A histidine in a surface loop is the most distinctive residue of this site, its ring able both to pack and to form hydrogen bonds. It belongs to a DUF4136 domain-containing protein from a Gammaproteobacteria bacterium, and a 65-residue minibinder meets the surrounding loops and strands with two helices and a loop of its own.

The target sequence: MRLLLICSVLLLSSCATKSLTELVQAHPDYDVSQLKTFIWAEPAVQVIGILSGSGESDLTRRAQRLGQTILTNKGYVDAGPHKPDMIASLMIGAITQTSISQHKVDARQGYYDRTVSWTQENEYLRGGVAIILTNPDNGAIMWQGSAIDTLKPNQKTEGQKIGKFGKLVEQMLPASQ

The starting binder: MKKPWKNPGLSEKSFEMFVKNFKKYYEIDKDSKSEKAKRGLKFNLKQYSEIFGMEPEELLELVKQ

A model of the two together, with the target as the first chain:
């Protein structure tokens, strides 16, 4: 019976999450909804991981247009010749991520409680989109939103996936007031 | 000439842009006694470290030079 209990602990600790991760990180002292104007960073788009390489210039143009649409749909406007409130950067790509599973086996016998543990690395492909909004005066990241998910082996069409991730980030971005 | 960042997809041009931004922020706030400034620097150190794929201590060492 106690070996079955130990096996149950292993099952609980081995749960790997491969779910969609949506993350908003806002600087505690900035509220981007109070801002209005932006320009794109140079470079505007960073392609990372396995998506970098051949065809990158076309991908970056499409991604920047997507980022422009996201920002304008939320009421932000291109600064034009004027000083911007924000500098926008877009990150797209896919990276191999390691999830670390810690397995614990409790041996509760006699006079002591002893935990035996080991670490298992699991590799899977994670990809997505992030928007980063930076203060042009001091370089602070004021706001960052990202949508990242586990990519399936047959997901080769960057354009279809970028649009879906972009829509999720759009939902995270506060509207300009 | 070894690249200091560990995010393999990050281009040199993008790294130079982001590290310039973090250096500027660090130089403005590094010696501030304000809790507001300390909180903001901690936040930005975390964000930029994640962009570069670097440990925060590695990034701090890099920008102090």
């Amino acid at each position: 019976m106690r070996l079955l209990l130990i096996c149950s602990v292993l099952l609980l600790s081995s749960c790997a999450t491969k779910s969609l991760t949506e993350l908003v990180q806002a600087h505690p002292d900035y509220d981007v909804s109070q801002l209005k104007t932006f320009i794109w960073a140079e470079p505007a788009v960073q392609v990372i991981g396995i998506l970098s390489g051949s065809g990158e210039s076309d991908l970056t143009r499409r991604a920047q247009r997507l980022g422009q649409t996201i920002l304008t749909n939320k009421g932000y406007v291109d600064a034009g010749p004027h000083k911007p409130d924000m500098i926008a950067s877009l990150m797209i790509g896919a990276i191999t991520q390691t999830s670390i599973s810690q397995h614990k086996v409790d041996a509760r016998q006699g006079y002591y409680d002893r935990t035996v543990s080991w670490t298992q690395e699991n590799e899977y492909l994670r990809g997505g989109v992030a928007i980063i909004l930076t203060n042009p005066d001091n370089g602070a990241i004021m706001w960052q939103g990202s949508a990242i998910d586990t990519l399936k082996p047959n997901q080769k069409t960057e354009g279809q996936k970028i649009g879906k991730f972009g829509k999720l980030v759009e939902q995270m971005l506060p509207a300009s007031q | 000439m070894k690249k200091p960042w560990k995010n393999p997809g990050l281009s040199e041009k993008s790294f130079e842009m982001f590290v310039k931004n973090f250096k500027k922020y660090y130089e403005i706030d590094k010696d501030s006694k304000s809790e507001k400034a300390k909180r903001g620097l901690k936040f930005n150190l975390k964000q930029y470290s994640e962009i570069f794929g670097m440990e925060p201590e590695e990034l701090l060492e890099l920008v102090k030079q």

Every structure and outcome here comes from computation, and none has been confirmed by experiment. Each variant is built on, and compared with, the template, meaning the best design so far.

What happens when the binder changes glycine 9 to methionine and lysine 36 to histidine? The variant ranks far worse, with no reliable placement on the target. In the template, Gly9 sits in a loop grazing the target's Val47, Ile48 and Gly49, while Lys36, on the second helix, lies against the target's Asp29. Methionine may crowd the loop, or histidine may poorly replace a long, positive side chain beside an acid.

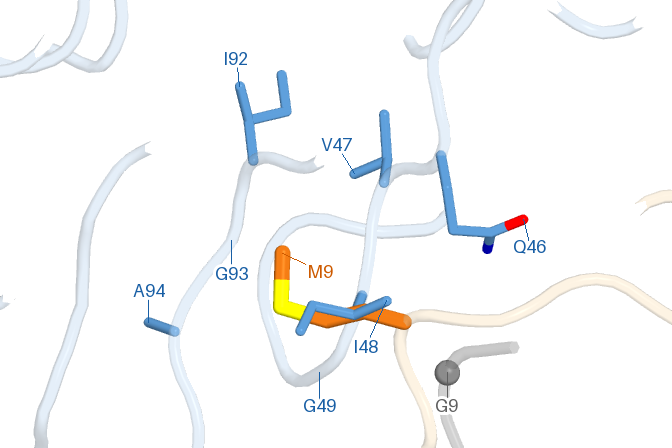
Glycine 9 to methionine, set on the template's pose near the target's Val47, Ile48 and Gly49, with the old residue gray, the new orange and the target's residues blue. These views use one predicted model apiece and draw its polar contacts as dashes; the text follows the consensus of the predictions, so the two can differ.

How does the first helix take lysine 13 to glutamine with lysine 24 to valine? The pair is expected to reduce affinity sharply. Lys13 rests on the target's Pro43, and Lys24 leans on its Asn138 while hydrogen-bonding to its Pro136 backbone. Valine's side chain cannot make that bond, but with the complex now uncertain, either change could be responsible.

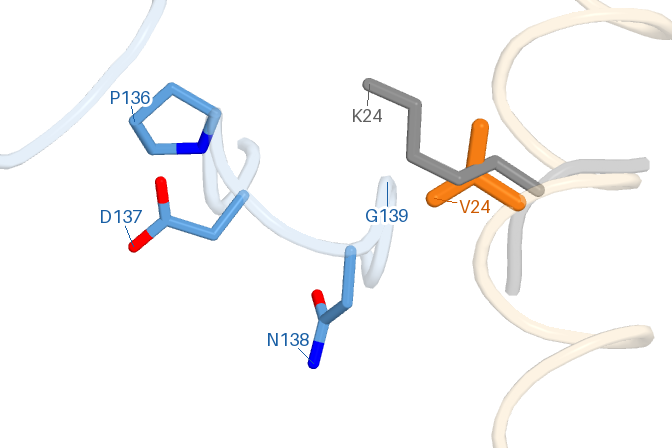
Lysine 24 to valine, set on the template's pose beside the target's Pro136 to Gly139.

What about serine 14 to arginine together with phenylalanine 43 to methionine? This is expected to be a much weaker binder, and no dependable complex emerges. Ser14, on the first helix, hydrogen-bonds to the target's Gln46, and arginine may be too long for that spot. Phe43, on the second, covers the target's Gln25, Ala26, His27 and Pro28, a surface that a flexible methionine might fill less well.

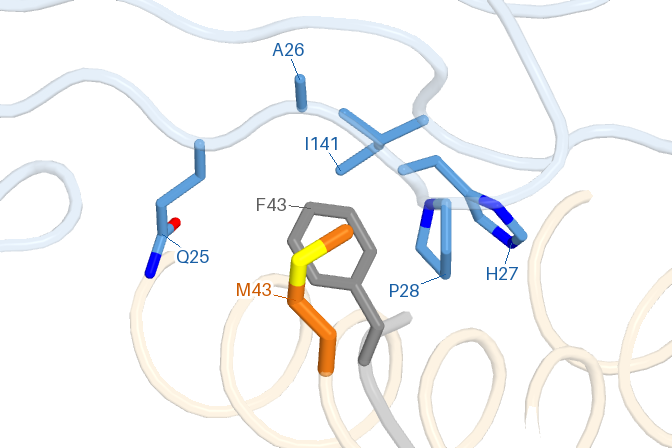
Phenylalanine 43 to methionine, near the target's Gln25 to Pro28.

Where do leucine 10 to lysine and phenylalanine 18 to isoleucine lead? They are expected to hurt badly, leaving the binder's position unresolved. Leu10 reaches from the loop to the target's Gln46, and Phe18 from the first helix to its Ser89 and Ile132. One nonpolar contact acquires a charge as the other shrinks, and their effects cannot be separated here.

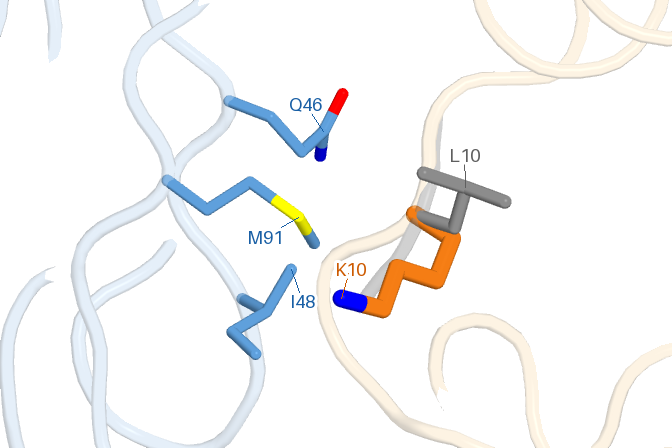
Leucine 10 to lysine, set on the template's pose near the target's Gln46, Ile48 and Met91.

And leucine 10 to valine, on its own? It ranks far worse. No trustworthy arrangement replaces the one in which Leu10 meets the target's Gln46. Valine is still nonpolar, so the position appears to need more than that, perhaps leucine's reach or shape.

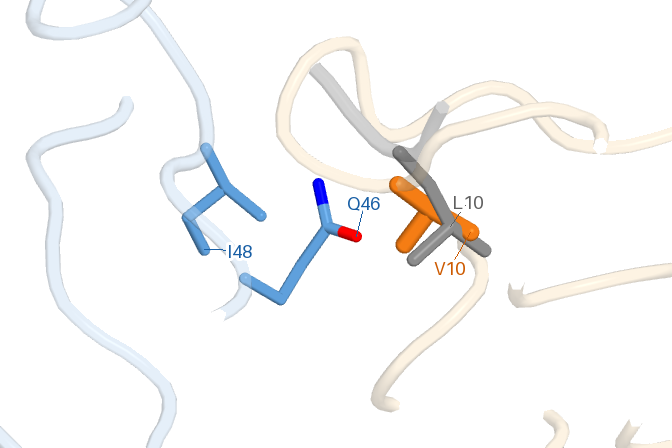
Valine replacing leucine 10, set on the template's pose by the target's Gln46 and Ile48.

What does leucine 10 to isoleucine do? It is expected to reduce affinity greatly, again without a settled complex. Isoleucine matches leucine in size but, like valine, branches next to the backbone. Shape therefore seems to matter, whether for fitting against the target's Gln46 or for holding the binder's loop in place.

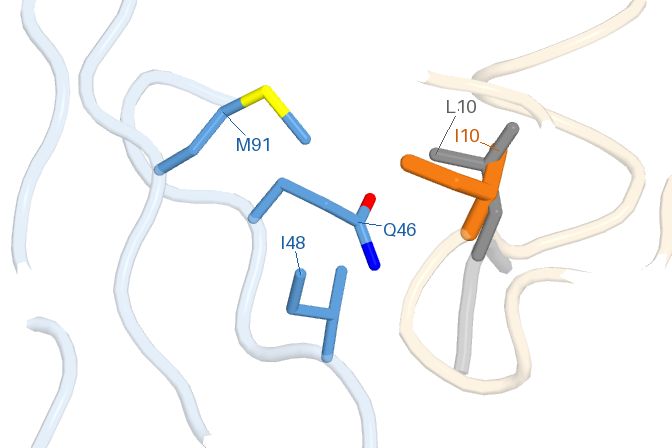
Isoleucine replacing leucine 10, set on the template's pose by the target's Gln46, Ile48 and Met91.

How do glycine 9 to serine and asparagine 44 to tyrosine fare? Together they rank far worse, and the docking becomes unclear. Asn44, on the second helix, nestles against the target's Ala140 and Ile141 and hydrogen-bonds to the Ile141 backbone. A bulky ring would struggle to copy that, though the binder's loop may also depend on the flexibility of Gly9.

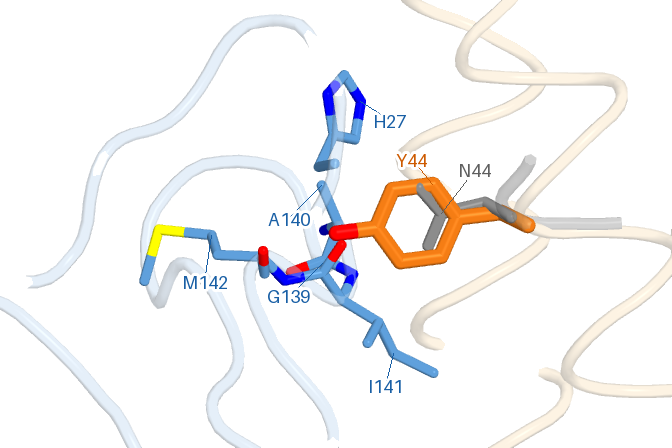
Asparagine 44 to tyrosine, set on the template's pose near the target's His27, Ala140 and Ile141.

Suppose the first helix takes methionine 17 to histidine and phenylalanine 18 to isoleucine? A much weaker binder is expected, with no convincing placement. Met17 touches the target's Ala41, where histidine would be stiffer and more polar, and isoleucine may fall short of the target's Ser89 and Ile132. Both variants with Ile18 do poorly, but neither isolates it.

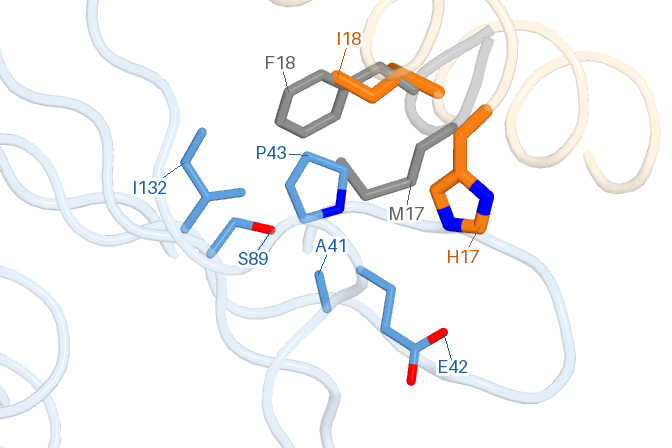
Methionine 17 to histidine and phenylalanine 18 to isoleucine, set on the template's pose near the target's Ala41, Ser89 and Ile132.

What follows from glutamate 50 to glutamine and isoleucine 51 to methionine, on the second helix? The pair is expected to enhance affinity, and both changes enter the template. Glu50 only brushes the target's Gln25, and Gln50 has no lasting contact. Ile51 lies against the target's Met91 and Ile132, whereas Met51 keeps just Met91. The contacts do not explain the gain, which could come from the removed charge or from a more adaptable nonpolar side chain.

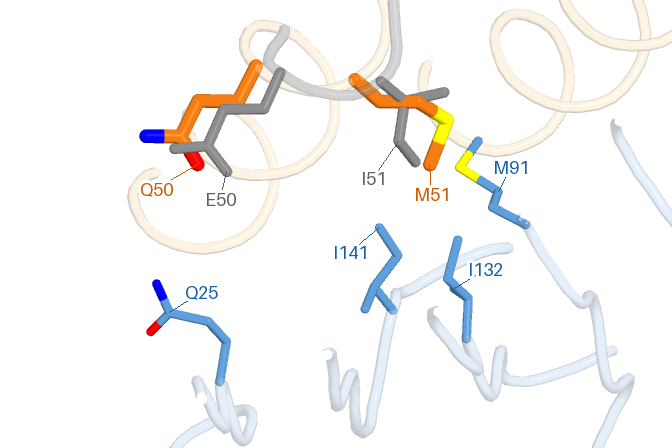
Isoleucine 51 to methionine and glutamate 50 to glutamine, near the target's Gln25, Met91 and Ile132.

Does serine 14 to threonine make a difference? The variant ranks about the same, so the template keeps serine. Threonine preserves the hydrogen bond to the target's Gln46 and also packs against it. The shared hydroxyl probably does the useful work, with the extra methyl simply tolerated.

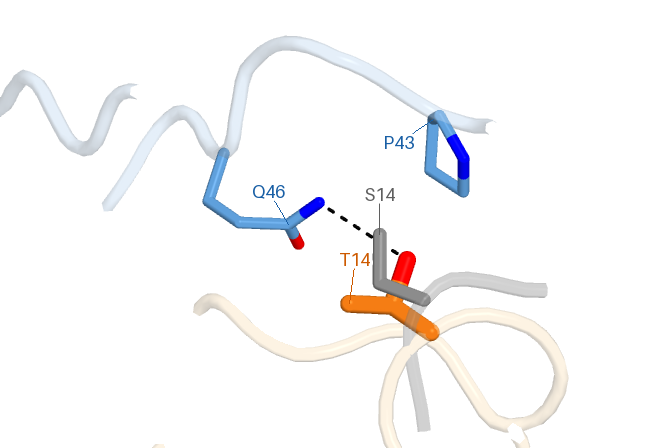
Serine 14 to threonine, beside the target's Pro43 and Gln46.

What comes of tyrosine 48 to leucine, on the second helix? Predicted affinity is essentially unchanged, and tyrosine stays. Leucine loses the hydrogen bond to the target's Gly139 backbone but still rests on its Ile141. Elsewhere, the binder's Phe18 trades the target's Ser89 for Ile132, and its Arg39 slips off the target's Pro28. Nonpolar packing appears to count for more at position 48 than the hydrogen bond.

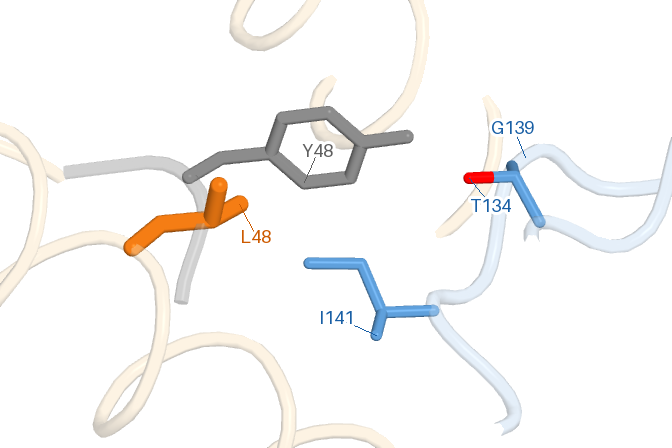
Tyrosine 48 to leucine, near the target's Thr134, Gly139 and Ile141.

How about serine 11 to lysine with asparagine 44 to phenylalanine? They are expected to hurt a great deal, and the complex loses definition. In the current template, the loop residue Ser11 hydrogen-bonds to the target's Gln46, which a long lysine may overshoot. Phenylalanine's ring cannot replace the bond from Asn44 to the target's Ile141 backbone. Either loss might be enough.

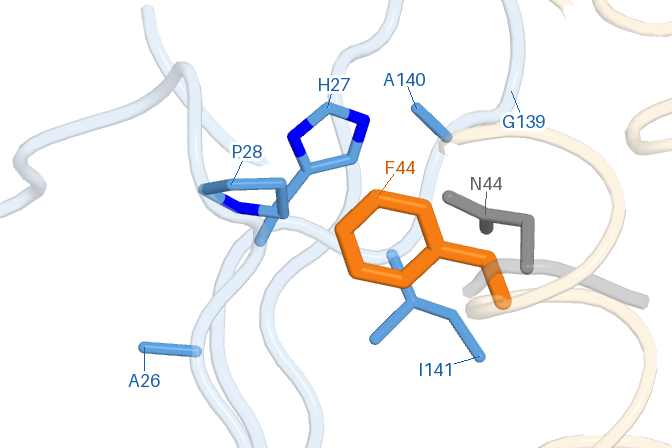
Asparagine 44 to phenylalanine, set on the template's pose near the target's His27, Ala140 and Ile141.

What if the changes are serine 11 to asparagine and phenylalanine 43 to arginine? The result ranks far worse and cannot be placed with confidence. Asparagine can form hydrogen bonds, though perhaps not at the distance from the target's Gln46 that suits serine. Arginine, meanwhile, puts a charge where a nonpolar ring covers the target's Gln25 to Pro28.

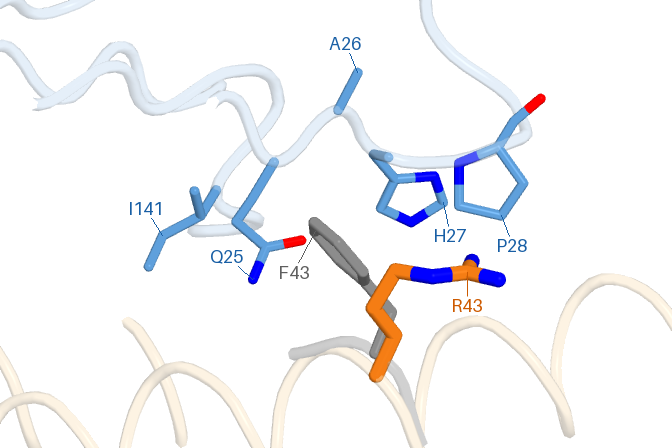
Phenylalanine 43 to arginine, set on the template's pose by the target's Gln25 to Pro28.

What is the effect of aspartate 29 to asparagine, on the binder's first helix? It is expected to help, and Asn29 joins the template. Neither side chain touches the target consistently, so the contacts offer no explanation. Removing a negative charge may ease repulsion from acidic target residues or steady the binder itself.

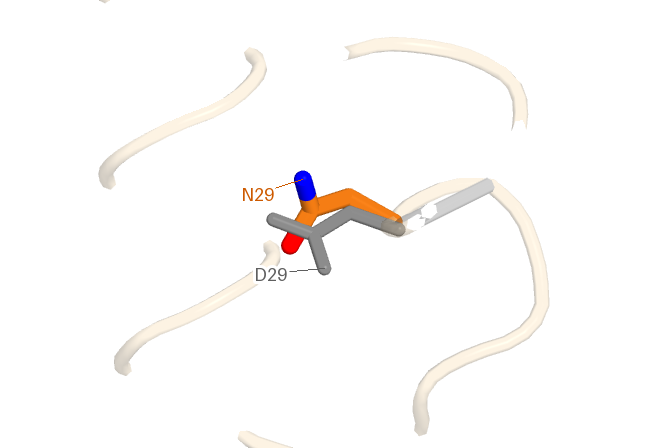
The binder's aspartate 29 to asparagine, with no target residue close enough to draw.

How does the second helix respond to glycine 40 to leucine plus phenylalanine 43 to tyrosine? Affinity is expected to fall steeply, with no clear binding arrangement. Gly40 just skims the target's His27, so leucine may find no room. Tyrosine keeps the ring that covers the target's Gln25 to Pro28, but adds a hydroxyl that might be awkward to bury.

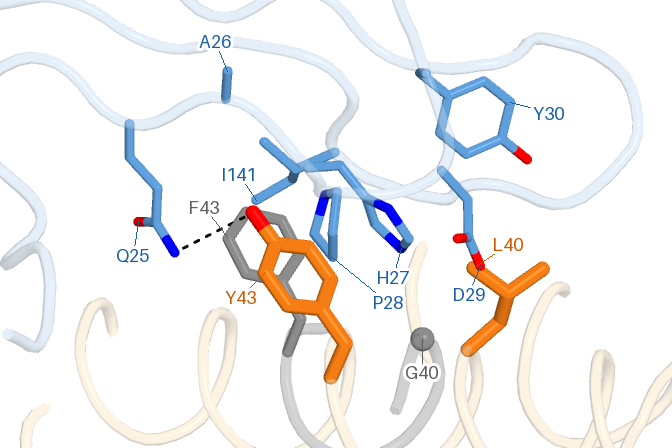
Phenylalanine 43 to tyrosine and glycine 40 to leucine, near the target's Gln25 to Tyr30.

What do asparagine 7 to glutamate and serine 14 to threonine do together? This is expected to be a stronger binder, and it becomes the template. Asn7, in the loop, grazes the target's Ile48, while Glu7 makes no persistent contact. Thr14 bonds and packs with the target's Gln46, just as Ser14 does by this stage. The binder's Phe18 shifts from the target's Ser89 to Ile132, and its Lys24 leaves the target's Asp137. Threonine alone was neutral on an earlier template, which hints at Glu7 or the combination, but the contacts reveal no clear cause.

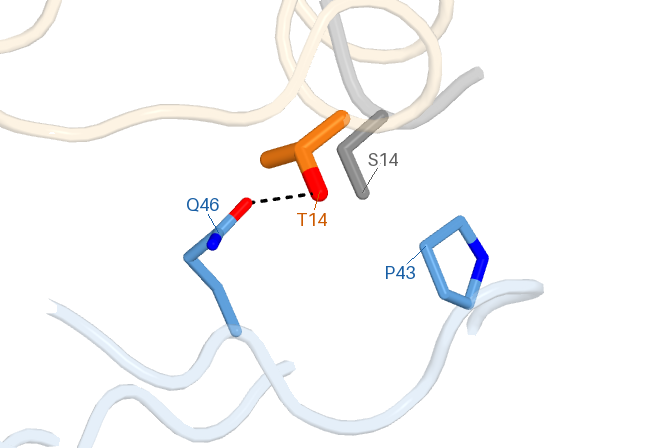
Threonine in place of serine 14, next to the target's Pro43 and Gln46.

Where do glycine 40 to threonine and tyrosine 48 to glutamine leave the design? It ranks far worse, without a credible complex. Threonine adds bulk where Gly40 passes close to the target's His27 and Asp29. Glutamine sets a polar group against the target's Ile141, where tyrosine and leucine both offer nonpolar surface. Crowding, lost packing or both could be the cause.

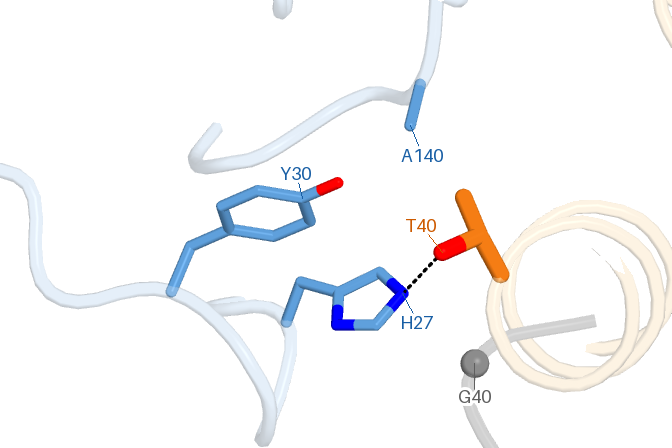
Glycine 40 to threonine, near the target's His27, Tyr30 and Ala140.

And what of lysine 13 to methionine with phenylalanine 43 to methionine? These are expected to hurt severely, leaving the docking in doubt. Met13 could plausibly pack on the target's Pro43 as lysine does, but lacks the charge, and Met43 gives up the ring over the target's Gln25 to Pro28. Every variant that replaces Phe43 does poorly, though always alongside another change.

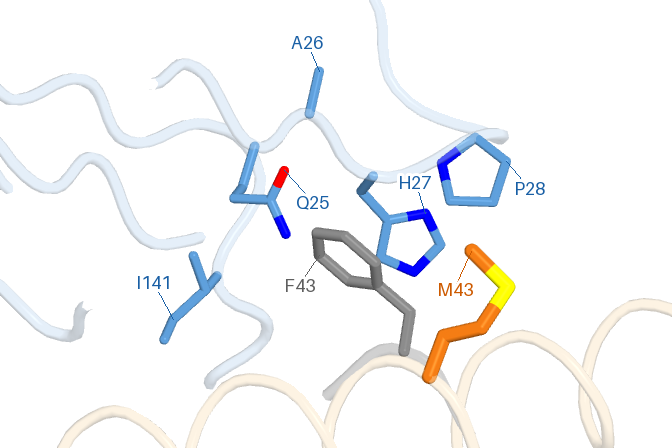
Methionine replacing phenylalanine 43, set on the template's pose by the target's Gln25 to Pro28.

The best design carries asparagine 7 to glutamate, serine 14 to threonine, aspartate 29 to asparagine, glutamate 50 to glutamine and isoleucine 51 to methionine. It ranks far better than the start, and its interface is predicted with confidence.

Its sequence: MKKPWKEPGLSEKTFEMFVKNFKKYYEINKDSKSEKAKRGLKFNLKQYSQMFGMEPEELLELVKQ

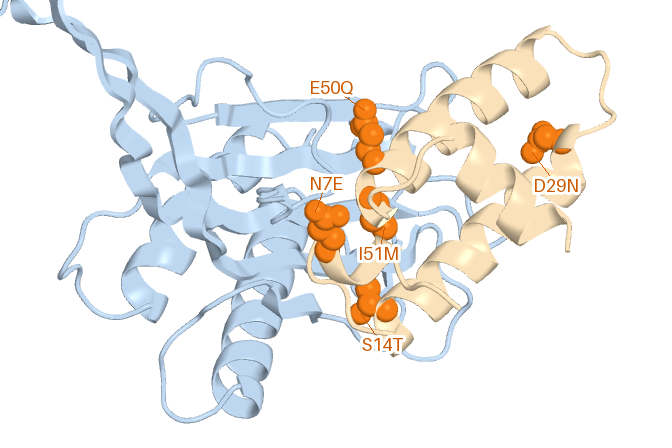
The whole final complex, with the target pale blue, the binder pale orange and the side chains that differ from the start as orange spheres.

For this target, the predictions favor a binder that covers the stretch around His27 with Phe43 and grips the target's Asn138 to Ile141 with Tyr25, the compact amide of Asn44, and tyrosine or leucine at position 48. The binder's Phe18 and Met51 supply nonpolar surface for the patch formed by the target's Met91 and Ile132. A small hydroxyl side chain at position 14 suits the target's Gln46, and the binder's Arg39 forms a salt bridge with the target's Asp29.

The clearest thing to avoid is replacing the binder's Leu10, even with valine or isoleucine. On the weaker evidence of paired changes, the predictions also argue against replacing its Ser11, Lys13, Phe18 or Phe43, adding side chains at Gly9 or Gly40, or putting a ring at position 44. They favor leaving that core intact and adjusting its edges, with neutral amides at binder positions 29 and 50 and glutamate at 7, though only Asn29 shows its predicted benefit alone.